# A three-helix minibinder against a DUF1858 domain

The target, a DUF1858 domain-containing protein from Rhodobacterales: MTMTLEDPDLTLNELFRRWPPTAQLFLDRRMHCFACPISPFHTVADACLEYKTDETEFRRALRAAAAQAD

The starting binder, 79 residues long: SMIEIMKRALVDNVNIALDVSGENKELVVEQFKEELEIQKELLADPKASKSERRIHREMIKVLKKLISKGEEVVAADAQ

This is the structural model for those sequences.
Amino acid sequence: MTMTLEDPDLTLNELFRRWPPTAQLFLDRRMHCFACPISPFHTVADACLEYKTDETEFRRALRAAAAQAD
Amino acid sequence: SMIEIMKRALVDNVNIALDVSGENKELVVEQFKEELEIQKELLADPKASKSERRIHREMIKVLKKLISKGEEVVAADAQ
């Protein structure tokens, strides 16, 4: 079973591995989750809470970044 | 184990970030350096348990190695 980009249980480690351009988005926004040891246990929602980012807007940016992996 | 999962994630993430960063590889290294300092602070916290301190020591070890490798990549790009 392949988790989708929208799956609320998708971890940040899995996100970066499956859609590498999404790591660039985090880098550009100074969200250093890829350097964080807890990335295999955190989700997009967790990152948005930590960095006080609007989740709806951020998921829009994620979709755009993930499309570049195609 | 949890420590092994974390180490593997850090290794994978640094490689992904360096590959996608283009001209921003220095920023990748900088962010790993910031995490190293966080781990050092967590290790120094007198409230940290024995098991937490072990995790922080292991993360410090792997982060130092990854920062060194990232600096080599940055230096190679500069030449």

The site runs from a helical stretch of the target, including Asn13, Phe16, Pro20, Leu27, Phe34 and Ala35, to a loop carrying Pro37, Ser39, Pro40 and Phe41. The binder covers it mostly with helices 1 and 2.

All structures and binding changes here are computed by a prediction model, not measured. Each candidate adds mutations to the reference, the best binder so far, and is compared with it.

## The edges of the interface

With methionine in place of Leu27 and phenylalanine in place of Glu35, is predicted binding stronger or weaker? Weaker. Met27 keeps the target's Leu27 but loses its Arg30, while Phe35 touches the same residues as the glutamate. Elsewhere, the binder's Ile5, Leu10 and Gln31 each lose a contact and Ala17 gains one, suggesting a small shift in how it sits.

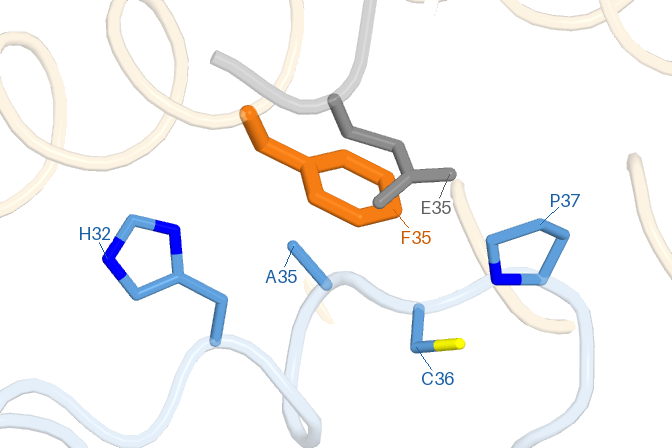
Phenylalanine in place of Glu35 near target His32, Ala35, Cys36 and Pro37, with the old side chain gray, the new one orange and the target blue. Throughout, dashed lines are the polar contacts of just the one model drawn; a bond that most other predictions lack is treated as absent in the text.

What is the expected effect of valine in place of Ile5 and alanine in place of Leu27? Little or none, so the reference stays. Val5 still rests on target Pro40 and Phe41. Ala27 gives up the leucine's packing, which therefore seems dispensable.

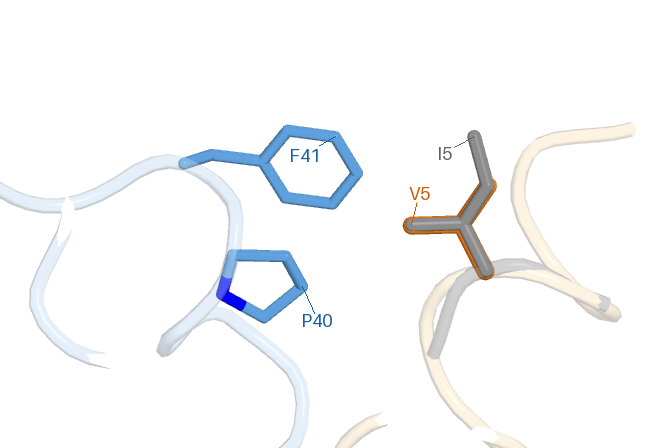
Valine in place of Ile5, beside target Pro40 and Phe41.

True or false: tyrosine in place of Ile16, with isoleucine in place of Leu27, weakens predicted binding? True. Tyr16 keeps target Phe16 but trades Pro20 for Arg17, and Ile27 has no lasting contact. The hydrogen bond between the binder's Asn13 and the target's Asn13 also disappears. Since shortening residue 27 was tolerated, the bulky ring is the likelier cause.

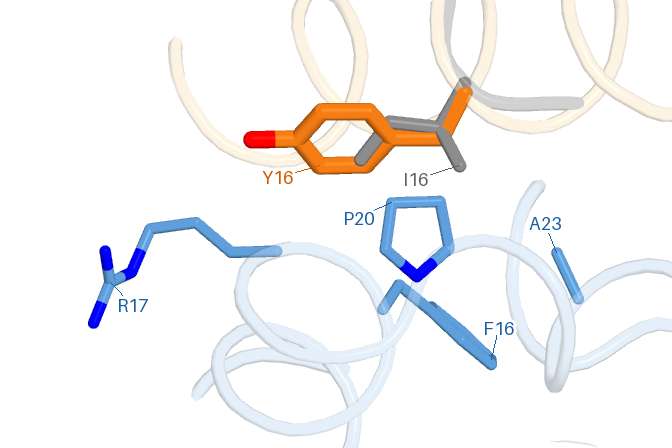
Tyrosine in place of Ile16, with target Phe16, Arg17 and Pro20.

## The middle of helix 1

How do tyrosine in place of Leu10 and arginine in place of Leu27 affect the computed favourability of binding? It drops sharply, and the model cannot place the binder reliably. Leu10 lies against target Ala35 and Pro37, where a tyrosine may not fit. Arg27 could also put a positive charge near target Arg30.

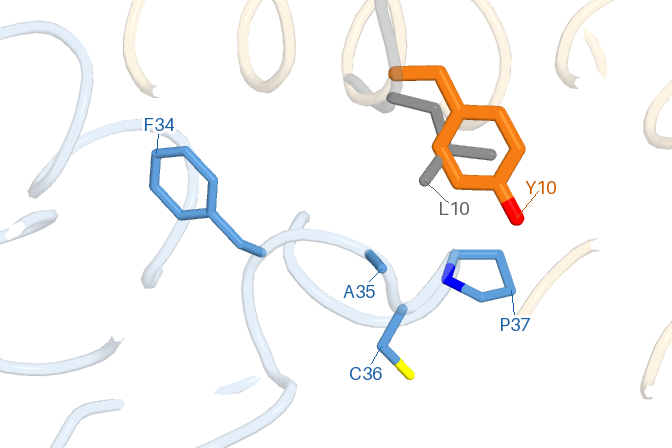
Tyrosine in place of Leu10, near target Ala35 and Pro37.

With valine in place of Asn13 and phenylalanine in place of Leu63, how well is the binder expected to bind? Far less well, with no dependable binding arrangement. The binder's Asn13 hydrogen-bonds to target Asn13, Ser39 and the backbone of Phe34, which valine's side chain cannot do. Leu63 only grazes target Ala35, though enlarging it might disturb the binder's own packing.

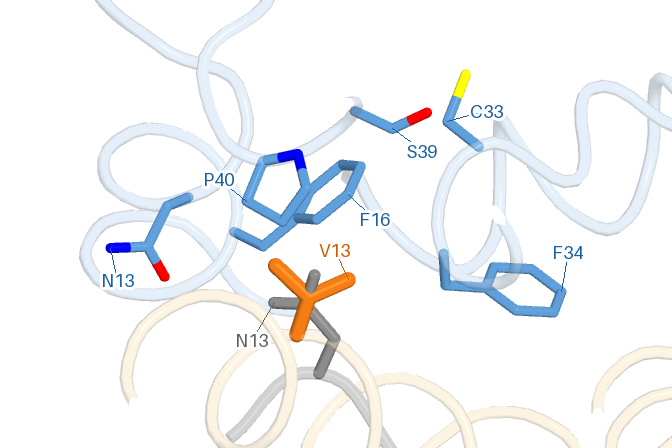
Valine in place of Asn13, among target Asn13, Phe34 and Ser39.

Stronger or weaker: what is predicted for tyrosine in place of Asn13 and methionine in place of Val20? Much weaker, again without a trustworthy complex. Tyrosine has a hydroxyl, but probably holds it too far out to replace the compact amide. Methionine, meanwhile, lengthens a side chain that already meets target Pro20, Ala23 and Gln24.

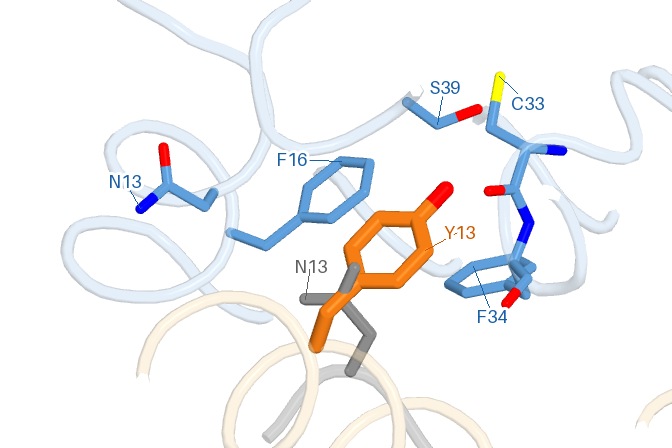
Tyrosine in place of Asn13, with target Asn13, Phe16, Phe34 and Ser39.

## Around the turn into helix 2

What should we expect from alanine in place of Ser21 and isoleucine in place of Gln31? Enhanced binding in the model, and this candidate becomes the reference. Ala21, like the serine, only brushes target Gln24 and Leu27. Ile31 keeps the glutamine's partners, target His32 and Phe34. A hydrocarbon side chain may suit those rings better, and alanine favors a helix, so either mutation could contribute.

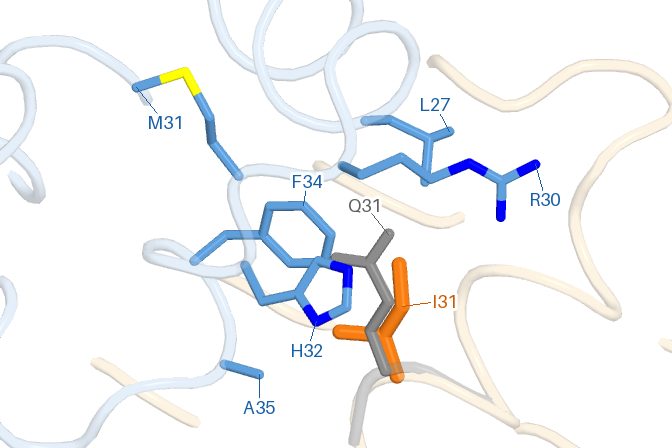
Isoleucine in place of Gln31, beside target His32 and Phe34.

Is it true that leucine in place of Val14 and glutamate in place of Asn24 weaken predicted binding? No, they strengthen it, and both carry forward. Residue 14 stays clear of the target, while Glu24 sits near a like charge, target Asp28. The binder's Val20 gains a backbone hydrogen bond to target Gln24, and its Glu34 loses a bond to target His32. These contacts offer no clear explanation.

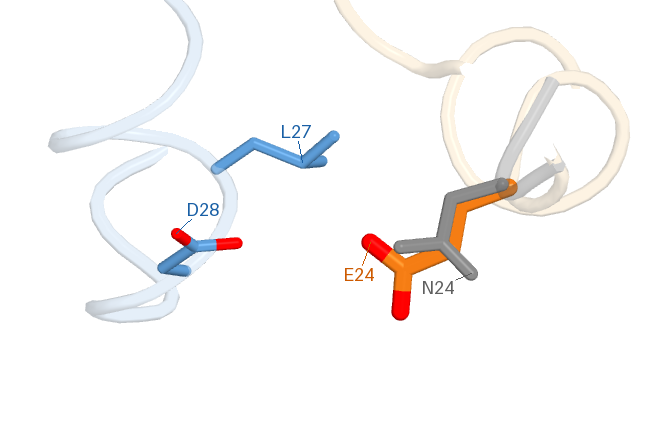
Glutamate in place of Asn24, near target Leu27 and Asp28.

What happens to the computed favourability of binding with isoleucine in place of Val20 and phenylalanine in place of Glu24? It falls a long way. Ile20 still meets target Pro20, Ala23 and Gln24, but without the backbone hydrogen bond. Phe24 removes the like-charge pairing yet finds no steady partner. Crowding at position 20 or an exposed ring in the loop could be responsible.

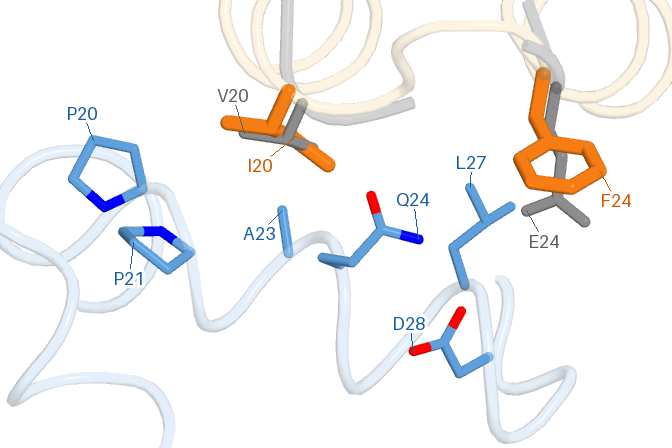
Isoleucine in place of Val20 and phenylalanine in place of Glu24, with target Pro20, Ala23, Gln24 and Asp28.

## The face over Phe34 and the target's loop

After glutamate in place of Asp12 and serine in place of Asn13, how does the binder fare? It is predicted to bind less well. Glu12 gains a salt bridge to target Arg17 and a hydrogen bond to target Asn13. Ser13 keeps the bond to target Phe34's backbone but loses those to Asn13 and Ser39, and the binder's Val20 loses its backbone bond. The new contacts apparently cannot replace the asparagine's network.

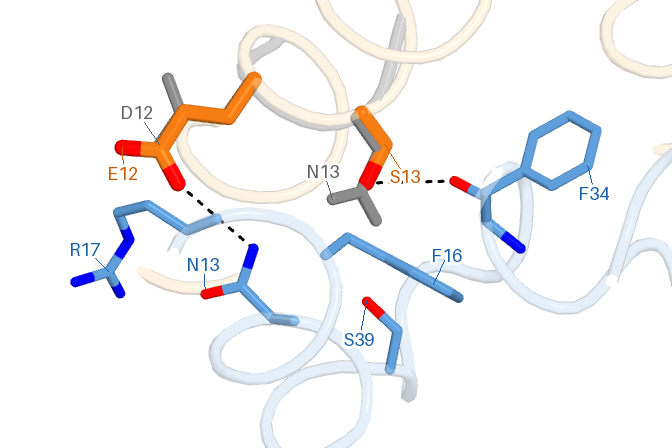
Glutamate in place of Asp12 and serine in place of Asn13, with target Asn13, Arg17, Phe34 and Ser39.

Does valine in place of both Ile5 and Leu10 make predicted binding stronger or weaker? Weaker. Val5 keeps its contacts, but Val10 hardly reaches target Ala35, Cys36 and Pro37, and the binder's Val20 backbone bond goes. Val5 was tolerated earlier, so suspicion falls on the shorter residue 10.

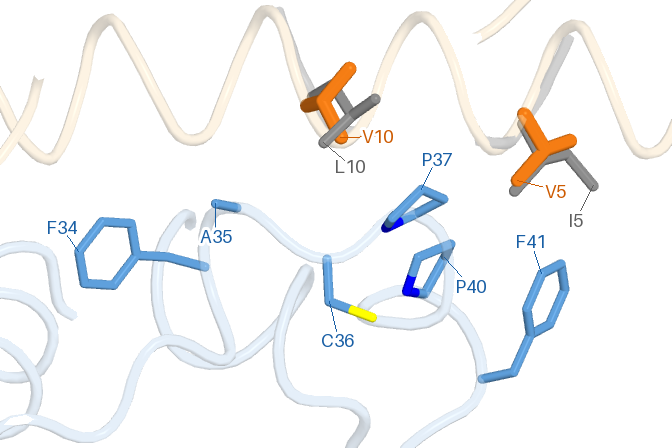
Valine in place of Ile5 and Leu10, along target Ala35, Pro37, Pro40 and Phe41.

What effect is expected from leucine in place of Ile5 and glutamate in place of Phe32? They are expected to diminish binding. Leu5 retains target Pro40 and Phe41, whereas Glu32 largely loses the ring's packing against target Phe34 and Ala35. The binder's Val28 picks up contact with that phenylalanine, but a charged group probably suits this nonpolar patch poorly.

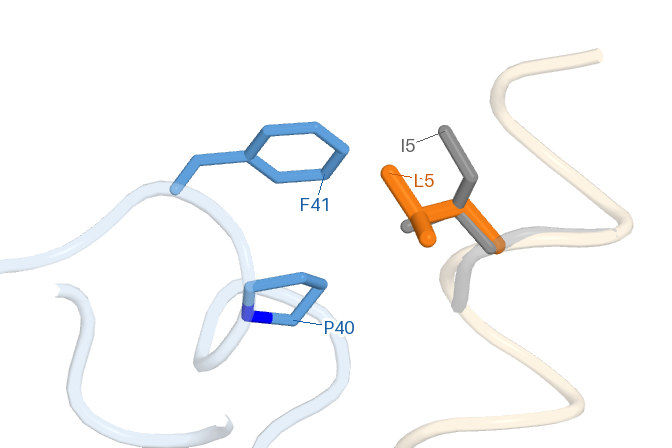
Leucine in place of Ile5, beside target Pro40 and Phe41.

True or false: the model predicts weaker binding with alanine in place of Leu10 and tyrosine in place of Met59? True. Tyr59 keeps target Pro37 and adds a hydrogen bond to the backbone of target Ala35. The binder's Glu34 and Glu35 also gain contacts, while Val20 loses its backbone bond. Ala10, however, falls out of contact, again suggesting that leucine's reach matters.

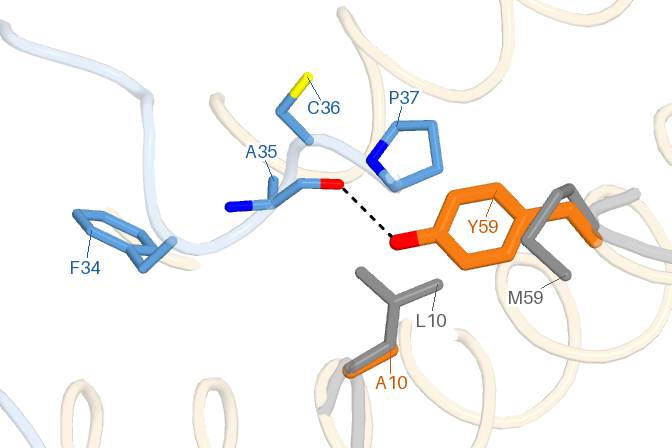
Alanine in place of Leu10 and tyrosine in place of Met59, near target Ala35 and Pro37.

How does the computed favourability of binding respond to isoleucine in place of Asn13 and leucine in place of Phe32? It plunges, leaving no reliable complex. Isoleucine cannot make the asparagine's side-chain hydrogen bonds, and leucine offers less surface than the ring. Both original residues touch target Phe34, so this candidate may undermine that spot from two sides.

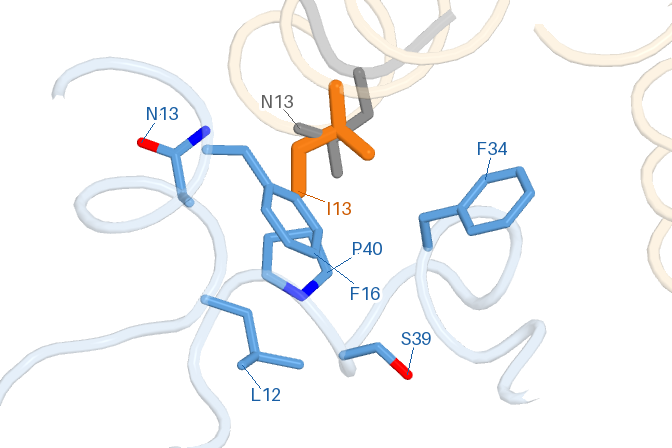
Isoleucine in place of Asn13, among target Asn13, Phe34 and Ser39.

With glutamine in place of Ala9 and tyrosine in place of Ile31, how well is the binder predicted to bind? Far less well than before. Gln9 hydrogen-bonds to target Asn13, while the binder's own Asn13 loses that partner. Tyr31 adds contacts with target Leu27 and Arg30, including a bond to the leucine's backbone. Yet the binder's Ile5 slips off target Phe41 and its Val20 backbone bond disappears, so the larger side chains may be unseating it.

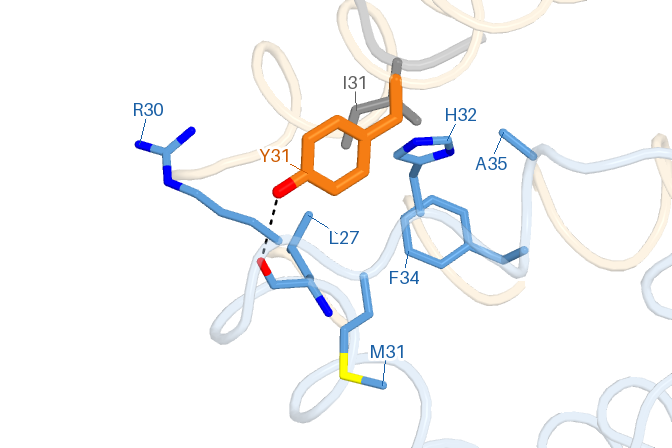
Tyrosine in place of Ile31, with target Leu27, Arg30, His32 and Phe34.

## The end of helix 1 and its neighbors

Which word fits predicted binding with arginine in place of Val20 and phenylalanine in place of Glu35, stronger or weaker? Weaker. Arg20 adds a hydrogen bond to target Gln24 but swaps Ala23 for Pro21. Phe35 exchanges target Pro37 for Cys36. Each gives up an existing contact, and their effects cannot be separated.

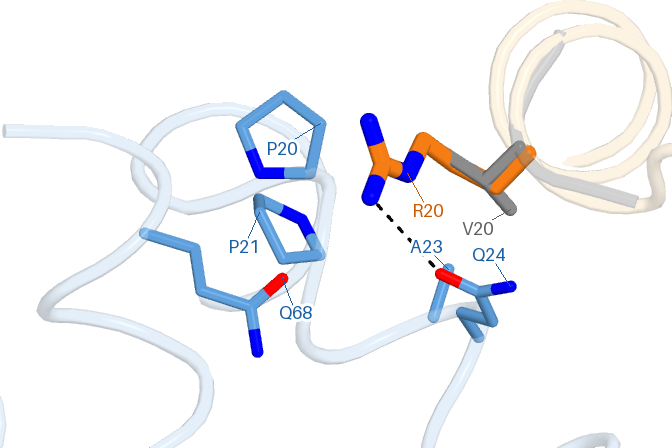
Arginine in place of Val20, near target Pro20, Pro21, Ala23 and Gln24.

What is the expected effect of valine in place of Ala17 and lysine in place of Glu26? They are predicted to enhance binding, making this the new reference. Val17 meets target Phe34 as the alanine did, and its extra methyl groups may fill the space better. Residue 26 has no steady target contact either way, though the charge reversal could act indirectly. The binder's Val20 backbone bond is lost here too, so it seems inessential.

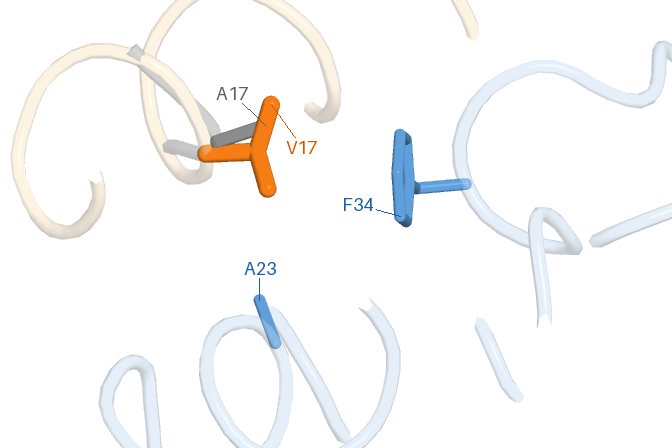
Valine in place of Ala17, beside target Ala23 and Phe34.

## What this target wants

That last candidate is the best overall, with a confidently modelled interface and much stronger predicted binding than the start. It carries Leu14, Val17, Ala21, Glu24, Lys26 and Ile31: SMIEIMKRALVDNLNIVLDVAGEEKKLVVEIFKEELEIQKELLADPKASKSERRIHREMIKVLKKLISKGEEVVAADAQ

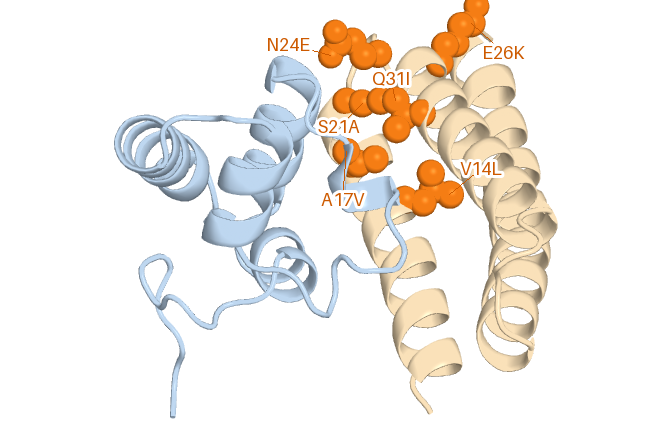
The final complex, with the target pale blue, the binder pale orange and the mutated side chains as orange spheres.

The predictions favor asparagine at binder position 13, bonded to target Asn13, Ser39 and the Phe34 backbone. Around target Phe34 they favor nonpolar packing from the binder's Val17, Ile31 and Phe32. Leucine at 10 covers target Ala35 and Pro37, while the binder's Met2, Ile5, Met6 and Ala9 line the target's loop. Toward target Pro20, the preferred binder residues remain isoleucine at 16 and valine at 20.

Mutations come in pairs throughout, so individual preferences are inferences. Still, the predictions argue against replacing the binder's Asn13 or Phe32, resizing Leu10, enlarging Val20, or putting aromatic rings at 16, 31 or 35. Positions 5 and 27 appear to tolerate trimming. Extra hydrogen bonds seem a poor trade when they come with the loss of the central asparagine's network or the close nonpolar packing around it.